Nanobody design against a DUF2750 domain-containing protein

The site on this DUF2750 domain-containing protein from Marinagarivorans algicola posed a problem of mixed chemistry. Its helices and neighbouring loops set many acidic side chains among aliphatic and aromatic ones, so a binder had to cover nonpolar surface without leaving carboxylates buried and unpaired. All structures and binding effects described here came from computation, and none was measured in an experiment.

Target sequence: MTYTLNDVKELSGEDRYDYFLTVAAEQRELWILINDKQEFLKLYSDELELETLLVWPSADLATQYAQSASEALSAKSIALPQFFMKWVEGLEADHLQVNVFPNDTDDAWIMTAKELKSELQDVINSAF

Starting nanobody (VHH): EVQLVESGGGTVQPGGSLRLSCEVSGTGIRIFLVGWDRQAPGKQRELVATIFSSDVTVYADSVKGRFAISRDKDKNTVYLEMNNLKPEDTAVYYCDVLWKPLSGDGRRRSWGQGTQVTVSS

Modelled complex:
Amino acid sequence: MTYTLNDVKELSGEDRYDYFLTVAAEQRELWILINDKQEFLKLYSDELELETLLVWPSADLATQYAQSASEALSAKSIALPQFFMKWVEGLEADHLQVNVFPNDTDDAWIMTAKELKSELQDVINSAF
Amino acid sequence: EVQLVESGGGTVQPGGSLRLSCEVSGTGIRIFLVGWDRQAPGKQRELVATIFSSDVTVYADSVKGRFAISRDKDKNTVYLEMNNLKPEDTAVYYCDVLWKPLSGDGRRRSWGQGTQVTVSS
Repeated sequence: MTYTLNDVKELSGEDRYDYFLTVAAEQRELWILINDKQEFLKLYSDELELETLLVWPSADLATQYAQSASEALSAKSIALPQFFMKWVEGLEADHLQVNVFPNDTDDAWIMTAKELKSELQDVINSAF
Repeated sequence: EVQLVESGGGTVQPGGSLRLSCEVSGTGIRIFLVGWDRQAPGKQRELVATIFSSDVTVYADSVKGRFAISRDKDKNTVYLEMNNLKPEDTAVYYCDVLWKPLSGDGRRRSWGQGTQVTVSS
């Protein structure tokens, strides 16, 4: 399989996760979708019986996902220092996990916010 | 630990070709992807091409149809064939690996020291 144009959303769940790690660690940011009331887009996981925050490696990829939504959503950047310092604690308190680079398929990559923080820190620290 | 040996850079005229190589070595490791980034003077580092352990490949729009990434699993080496080179391809090219130890948790990223590619007449 070869992807040559704007098709990284078509990767498997694990490959999307690996792509997310490399991009987010390099750019020191991740992206979410918000509505006009500043509410984050979340998705319920039947398997885990909890809500998940959806995250993307770039504004363009988040925006591509938003095109299928029934409400107007916009991409918002979260700098990794803010994610680590504030968002992880908030997500844990609200019993939310993180759905990384979702697409329309059943191969979602879902993990705790603490696990995602640890993975991103490992990628960042191993590169420097 | 992972070690990367990059080779194949150099100077060519516009329209020329080069092949970069990245030999990835280490014991007790799992590799998730190998790719190439590039950085031109005064510019941001950018993704060029990636090959995943599944053999799926991804390319930046700017190199599609001109560059091809491939892997020789027997030699633990990833190649970037660069064809129809243009002056805007001039940059330092870095081999980039996402990996983990088999006995541990957490993905890690390693980079090579970079190899210069120069396209000029």

Residues are numbered sequentially along each chain, not by an antibody scheme. Each mutant was made from, and compared with, the best design up to that point, called the parent. All swaps were in the nanobody.

Mutant 1. S54Y replaced a CDR2 serine that hydrogen-bonded to target D15. The mutant was predicted to bind far worse and was dropped. It could not be placed reliably on the target, so its contacts were unknown. A short serine can reach a carboxylate at close range, and tyrosine may have been too bulky to do so here.

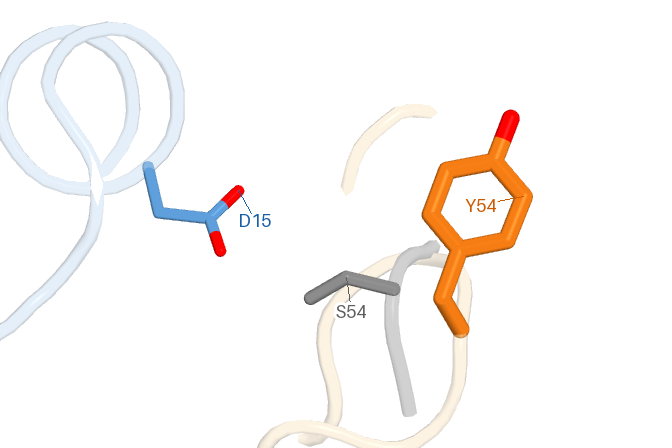
S54Y laid onto the parent's pose near target D15, with the old side chain gray, the new one orange and target residues blue. Each close-up shows one of several predicted models, with close polar atoms joined by dashes; the text counts only contacts that most of the models share.

Mutant 2. F52R changed a CDR2 ring that lay against target L11 and D15. This swap was expected to hurt badly, and the starting design remained the parent. Again no dependable binding mode emerged. Although acids lay nearby, a flexible, charged arginine was probably a poor substitute for a flat nonpolar face against target L11.

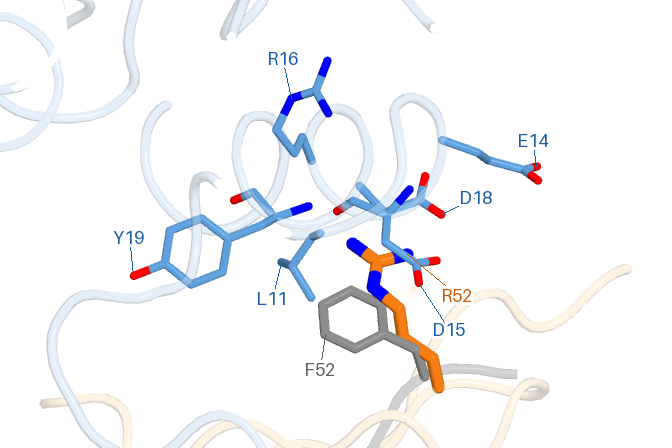
F52R laid onto the parent's pose, with target L11, E14, D15, R16, D18 and Y19.

Mutant 3. G106L added a side chain in CDR3, where glycine had only grazed target E119 and D122. It was predicted to boost binding, and the mutant became the parent. The leucine rested on target S118, E119 and D122. Its neighbour R107 gained packing against target E119, while nanobody W111 lost touch with target F128. Acidic side chains have nonpolar stems, and leucine likely covered surface that glycine had left bare.

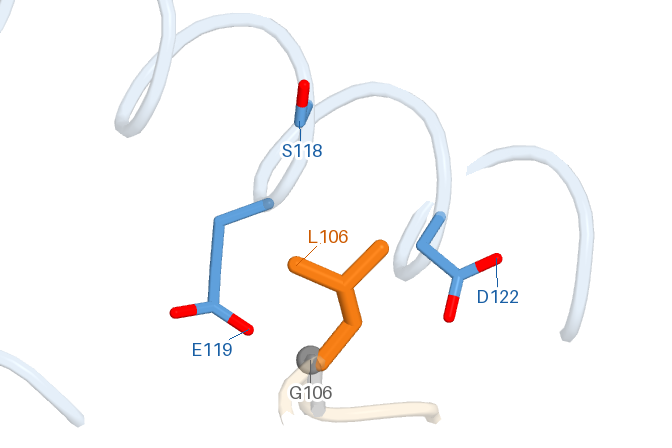
G106L beside target S118, E119 and D122.

Mutant 4. Y59H altered a CDR2 residue whose ring touched target T2 and whose backbone hydrogen-bonded to the backbone of target Y3 and L5. The mutant scored about level with the parent and was not kept. Histidine preserved all of these contacts. Elsewhere, nanobody F52 reached target Y19, while nanobody V56 and V58 lost contact with target M1 and Y3, respectively. The position seemed to work largely through its main chain, which would explain why a different ring was tolerated.

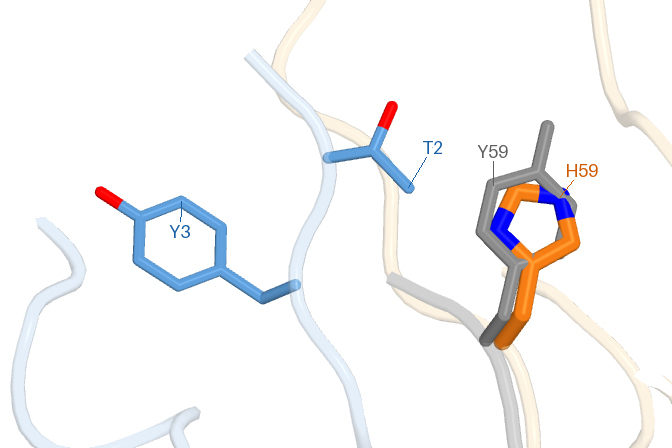
Y59H with target T2 and Y3.

Mutant 5. L98F and L106F enlarged two CDR3 leucines, the first in contact with target D18 and T22, the second with target S118, E119 and D122. Predicted binding was greatly diminished, and both leucines stayed. Nanobody F98 left target D18 and lay against L21, T22 and V123, whereas F106 kept the partners leucine had. Rigid rings may have fitted these helical surfaces less well, but the loss could not be assigned to either swap alone.

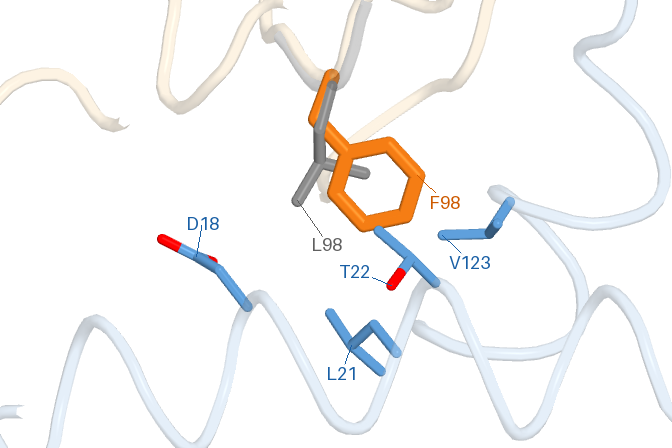
L98F among target D18, L21, T22 and V123.

Mutant 6. F32W enlarged a CDR1 aromatic that leaned on target D18. It scored far below the parent and was discarded. The model gave no trustworthy arrangement of the complex. One possibility was that the larger indole lacked room beside target D18, which nanobody L33, L98 and R107 also contacted.

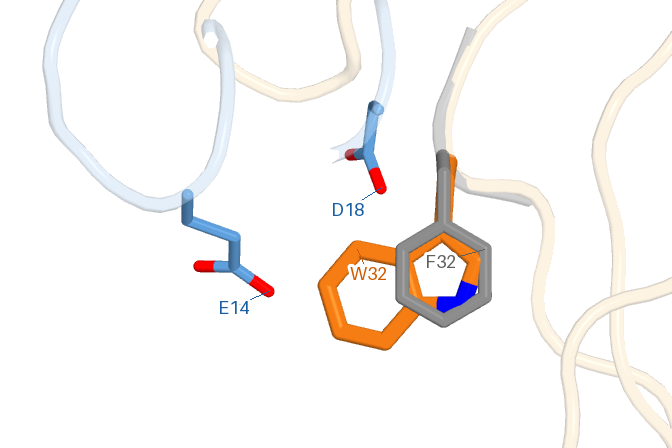
F32W near target E14 and D18.

Mutant 7. L98P put proline in place of the CDR3 leucine that met target D18 and T22. Much worse binding was predicted, so the parent stood. Where this mutant would sit on the target was uncertain. Proline has less reach than leucine, lacks a backbone NH and restricts the chain, so it may have disturbed both the packing and the base of the loop.

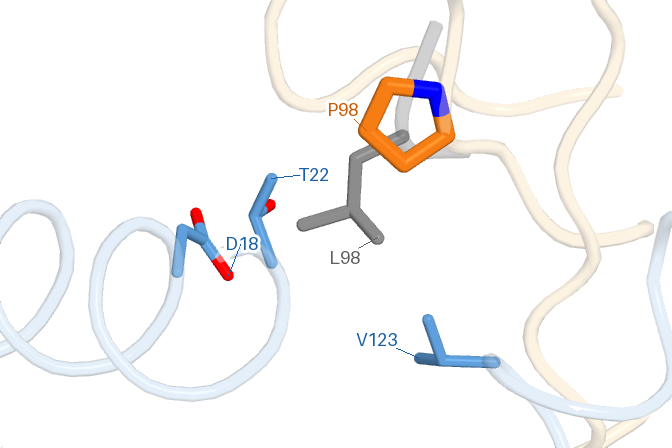
L98P with target D18, T22 and V123.

Mutant 8. L33I and R107S were made together. In CDR1, L33 had touched target D18 and T22. In CDR3, R107 had formed salt bridges with target E14, D18 and E119, lain along Y17, L21 and E119, and made a backbone hydrogen bond with E119. The pair was expected to hurt severely and was not carried forward. Isoleucine retained only target D18. Serine hydrogen-bonded to target E119 but had neither the salt bridges nor the packing. Losing an arginine that served both the acidic and nonpolar parts of the site was the likelier cause, though neither swap was tested alone.

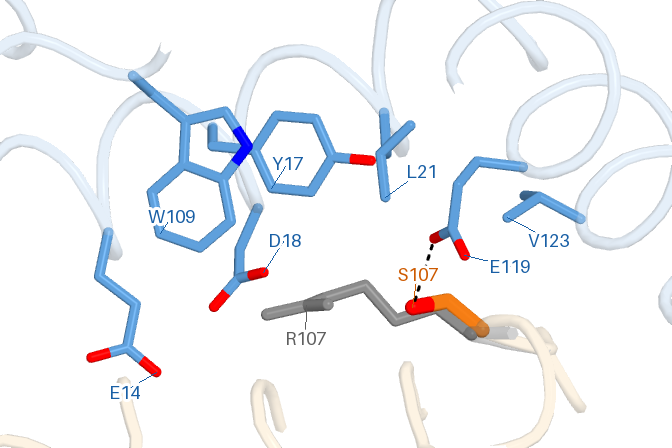
R107S with target E14, Y17, D18, L21, W109, E119 and V123.

Mutant 9. R108K exchanged one positive side chain for another in CDR3, where arginine paired with target D122 and touched S126. The mutant was predicted to bind better and took over as parent, now carrying G106L and R108K. Lysine made the same salt bridge and the same packing contact, so the contacts did not explain the gain.

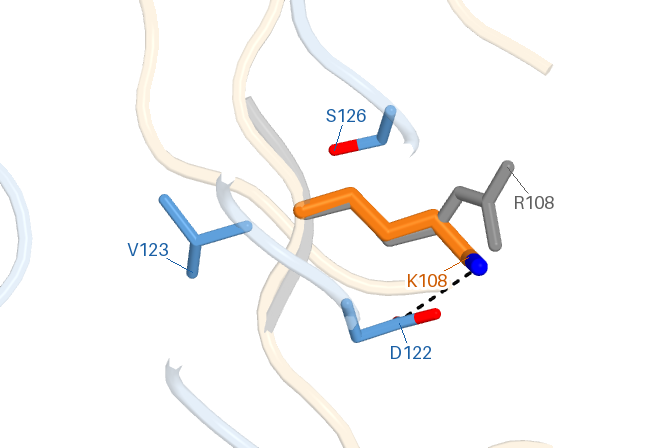
R108K beside target D122, V123 and S126.

Mutant 10. L98H replaced the CDR3 leucine that, in this parent, contacted target D18, T22 and V123. The swap was predicted to diminish binding sharply and was rejected. Histidine held on to target T22 only. Nanobody L33 lost target T22, R107 lost its packing and backbone hydrogen bond with target E119, and framework D37 came close to the like-charged target E26. With the phenylalanine and proline mutants, this suggested that the spot suited leucine's shape as well as its nonpolar character.

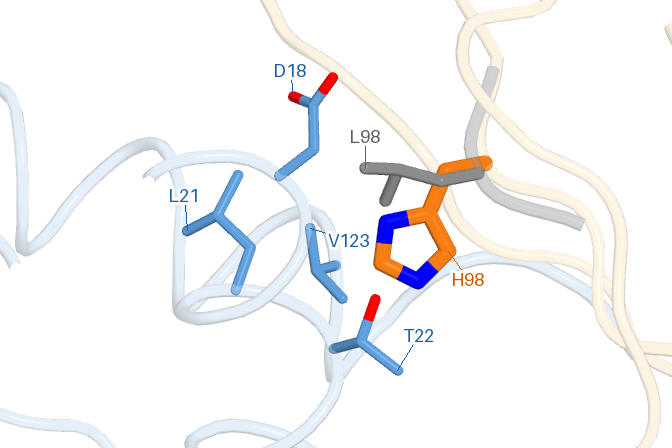
L98H among target D18, L21, T22 and V123.

Mutant 11. L33F was combined with Y59H. The CDR1 leucine had met target D18 and T22, and the CDR2 tyrosine had touched target T2 and paired its backbone with Y3 and L5. The combination scored below the parent and was set aside. Nanobody F33 kept target T22 but lost D18, while H59 kept the backbone bonds but lost target T2. Because Y59H alone had been neutral in an earlier parent, a poorly fitting ring at position 33 was the more likely cause.

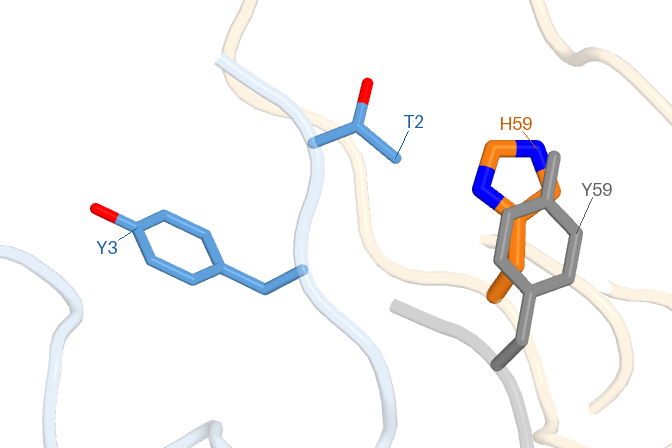
Y59H, one of the two swaps, with target T2 and Y3.

Mutant 12. R109G removed a CDR3 side chain that formed a salt bridge with target E26 and lay on V123, at a position that also made backbone hydrogen bonds with target S126 and A127. The swap was expected to hurt, and arginine was retained. Glycine preserved the backbone bonds but neither side-chain contact. Framework R45 paired with target E26 instead, but nanobody D37 also approached that acid, and L33 and L98 both lost target T22. The arginine side chain probably helped seat the surrounding interface.

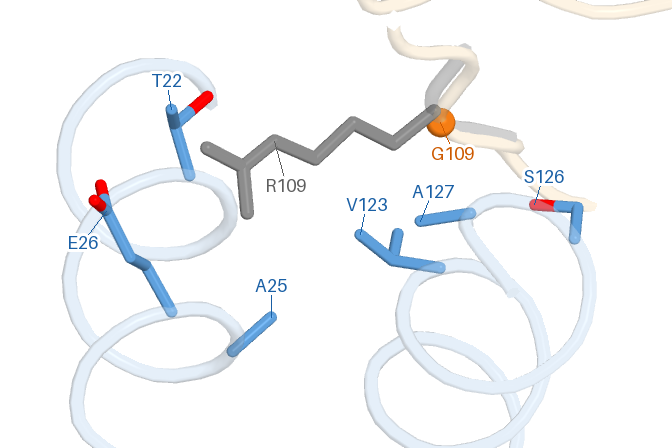
R109G with target T22, A25, E26, V123, S126 and A127.

Mutant 13. L33M and D105H changed the CDR1 leucine on target D18 and T22 and a CDR3 aspartate that only brushed target E119. No clear change in binding was predicted, and the parent was kept. Methionine maintained both contacts, and histidine stayed at the fringe of target E119. Unless the two effects cancelled, a flexible nonpolar chain could stand in for L33, and the charge at position 105 mattered little.

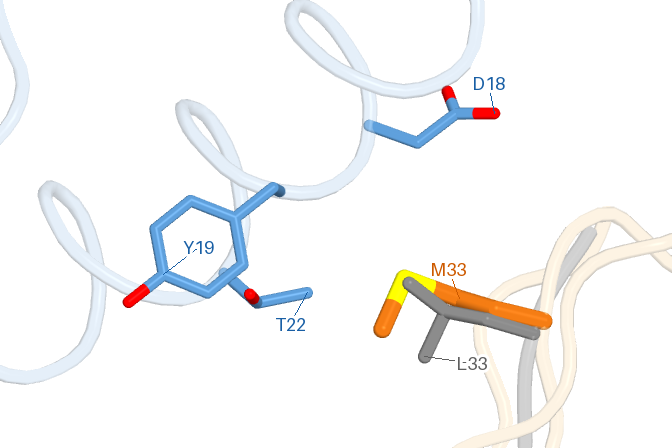
L33M beside target D18, Y19 and T22.

Mutant 14. R30K and V56S replaced a CDR1 arginine paired with target E14 and a CDR2 valine resting on target M1 and Y3. Together they were predicted to boost binding, and this mutant became the parent. Lysine had no persistent target contact, and serine only skimmed target L11 and D15. Nanobody T57 lost its hydrogen bonds to target M1, T2 and Y3. Target Y3 now lay against framework D37 and L47, with a hydrogen bond to D37. Removing the valine may have freed the target's N-terminus to settle on the framework, but neither swap was isolated.

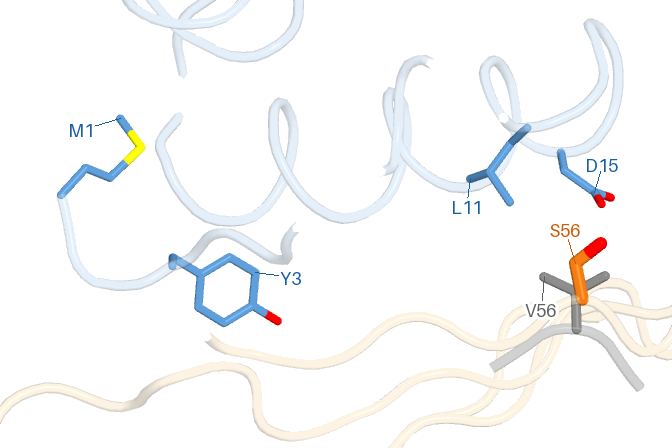
V56S with target M1, Y3, L11 and D15.

Mutant 15. V58L and L106R altered a CDR2 valine on target L5, V8 and L11 and the CDR3 leucine on target S118, E119 and D122. The mutant was predicted to bind worse, and neither swap was adopted. The nanobody shifted on the target, bringing L58 against target Y3, D7, L11 and Y19. Nanobody R106 formed salt bridges with target E119 and D122 but left S118. Framework D37 lost target Y3 and moved near target E26. The displacement apparently outweighed the new charge pairs, though either swap could have caused it.

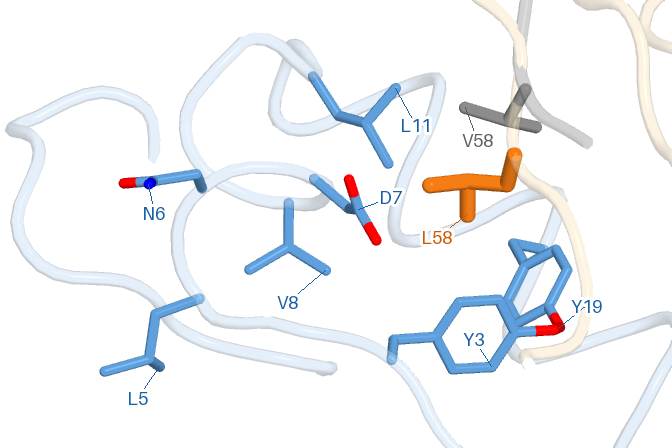
V58L with target Y3, L5, N6, D7, V8, L11 and Y19.

The best design overall was mutant 14, carrying R30K, V56S, G106L and R108K. It scored far above the starting nanobody, and its interface was modelled with confidence.

Final sequence: EVQLVESGGGTVQPGGSLRLSCEVSGTGIKIFLVGWDRQAPGKQRELVATIFSSDSTVYADSVKGRFAISRDKDKNTVYLEMNNLKPEDTAVYYCDVLWKPLSGDLRKRSWGQGTQVTVSS

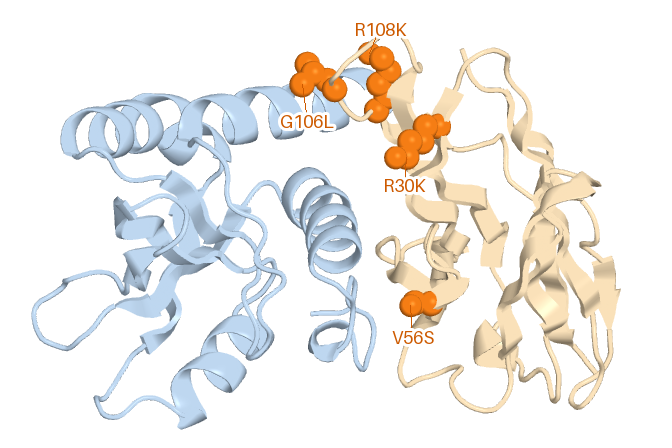
The final complex, with the target pale blue, the nanobody pale orange and the side chains that differ from the start as orange spheres.

The predictions favored a CDR3 that combined positive charge with aliphatic packing. Nanobody R107 paired with target D18 and E119 while covering Y17 and L21, K108 paired with target D122, and R109 with target E26. Leucine suited position 98, against target D18, T22 and V123, and position 106, against target S118, E119 and D122. In CDR1 and CDR2, the preferred set was F32 on target D18, leucine or perhaps methionine at 33, F52 and V58 around target L11, and a small hydrogen-bond donor at 54 for target D15. Position 59 appeared to contribute mainly backbone, and the best design held target Y3 against framework D37 and L47.

The predictions argued against larger rings at nanobody positions 32 and 54 and probably 33, against rings or proline at 98, and against truncating R109 or, probably, R107. Despite the acidic surface, neither mutant that traded a nonpolar contact for arginine, at 52 or 106, was expected to help.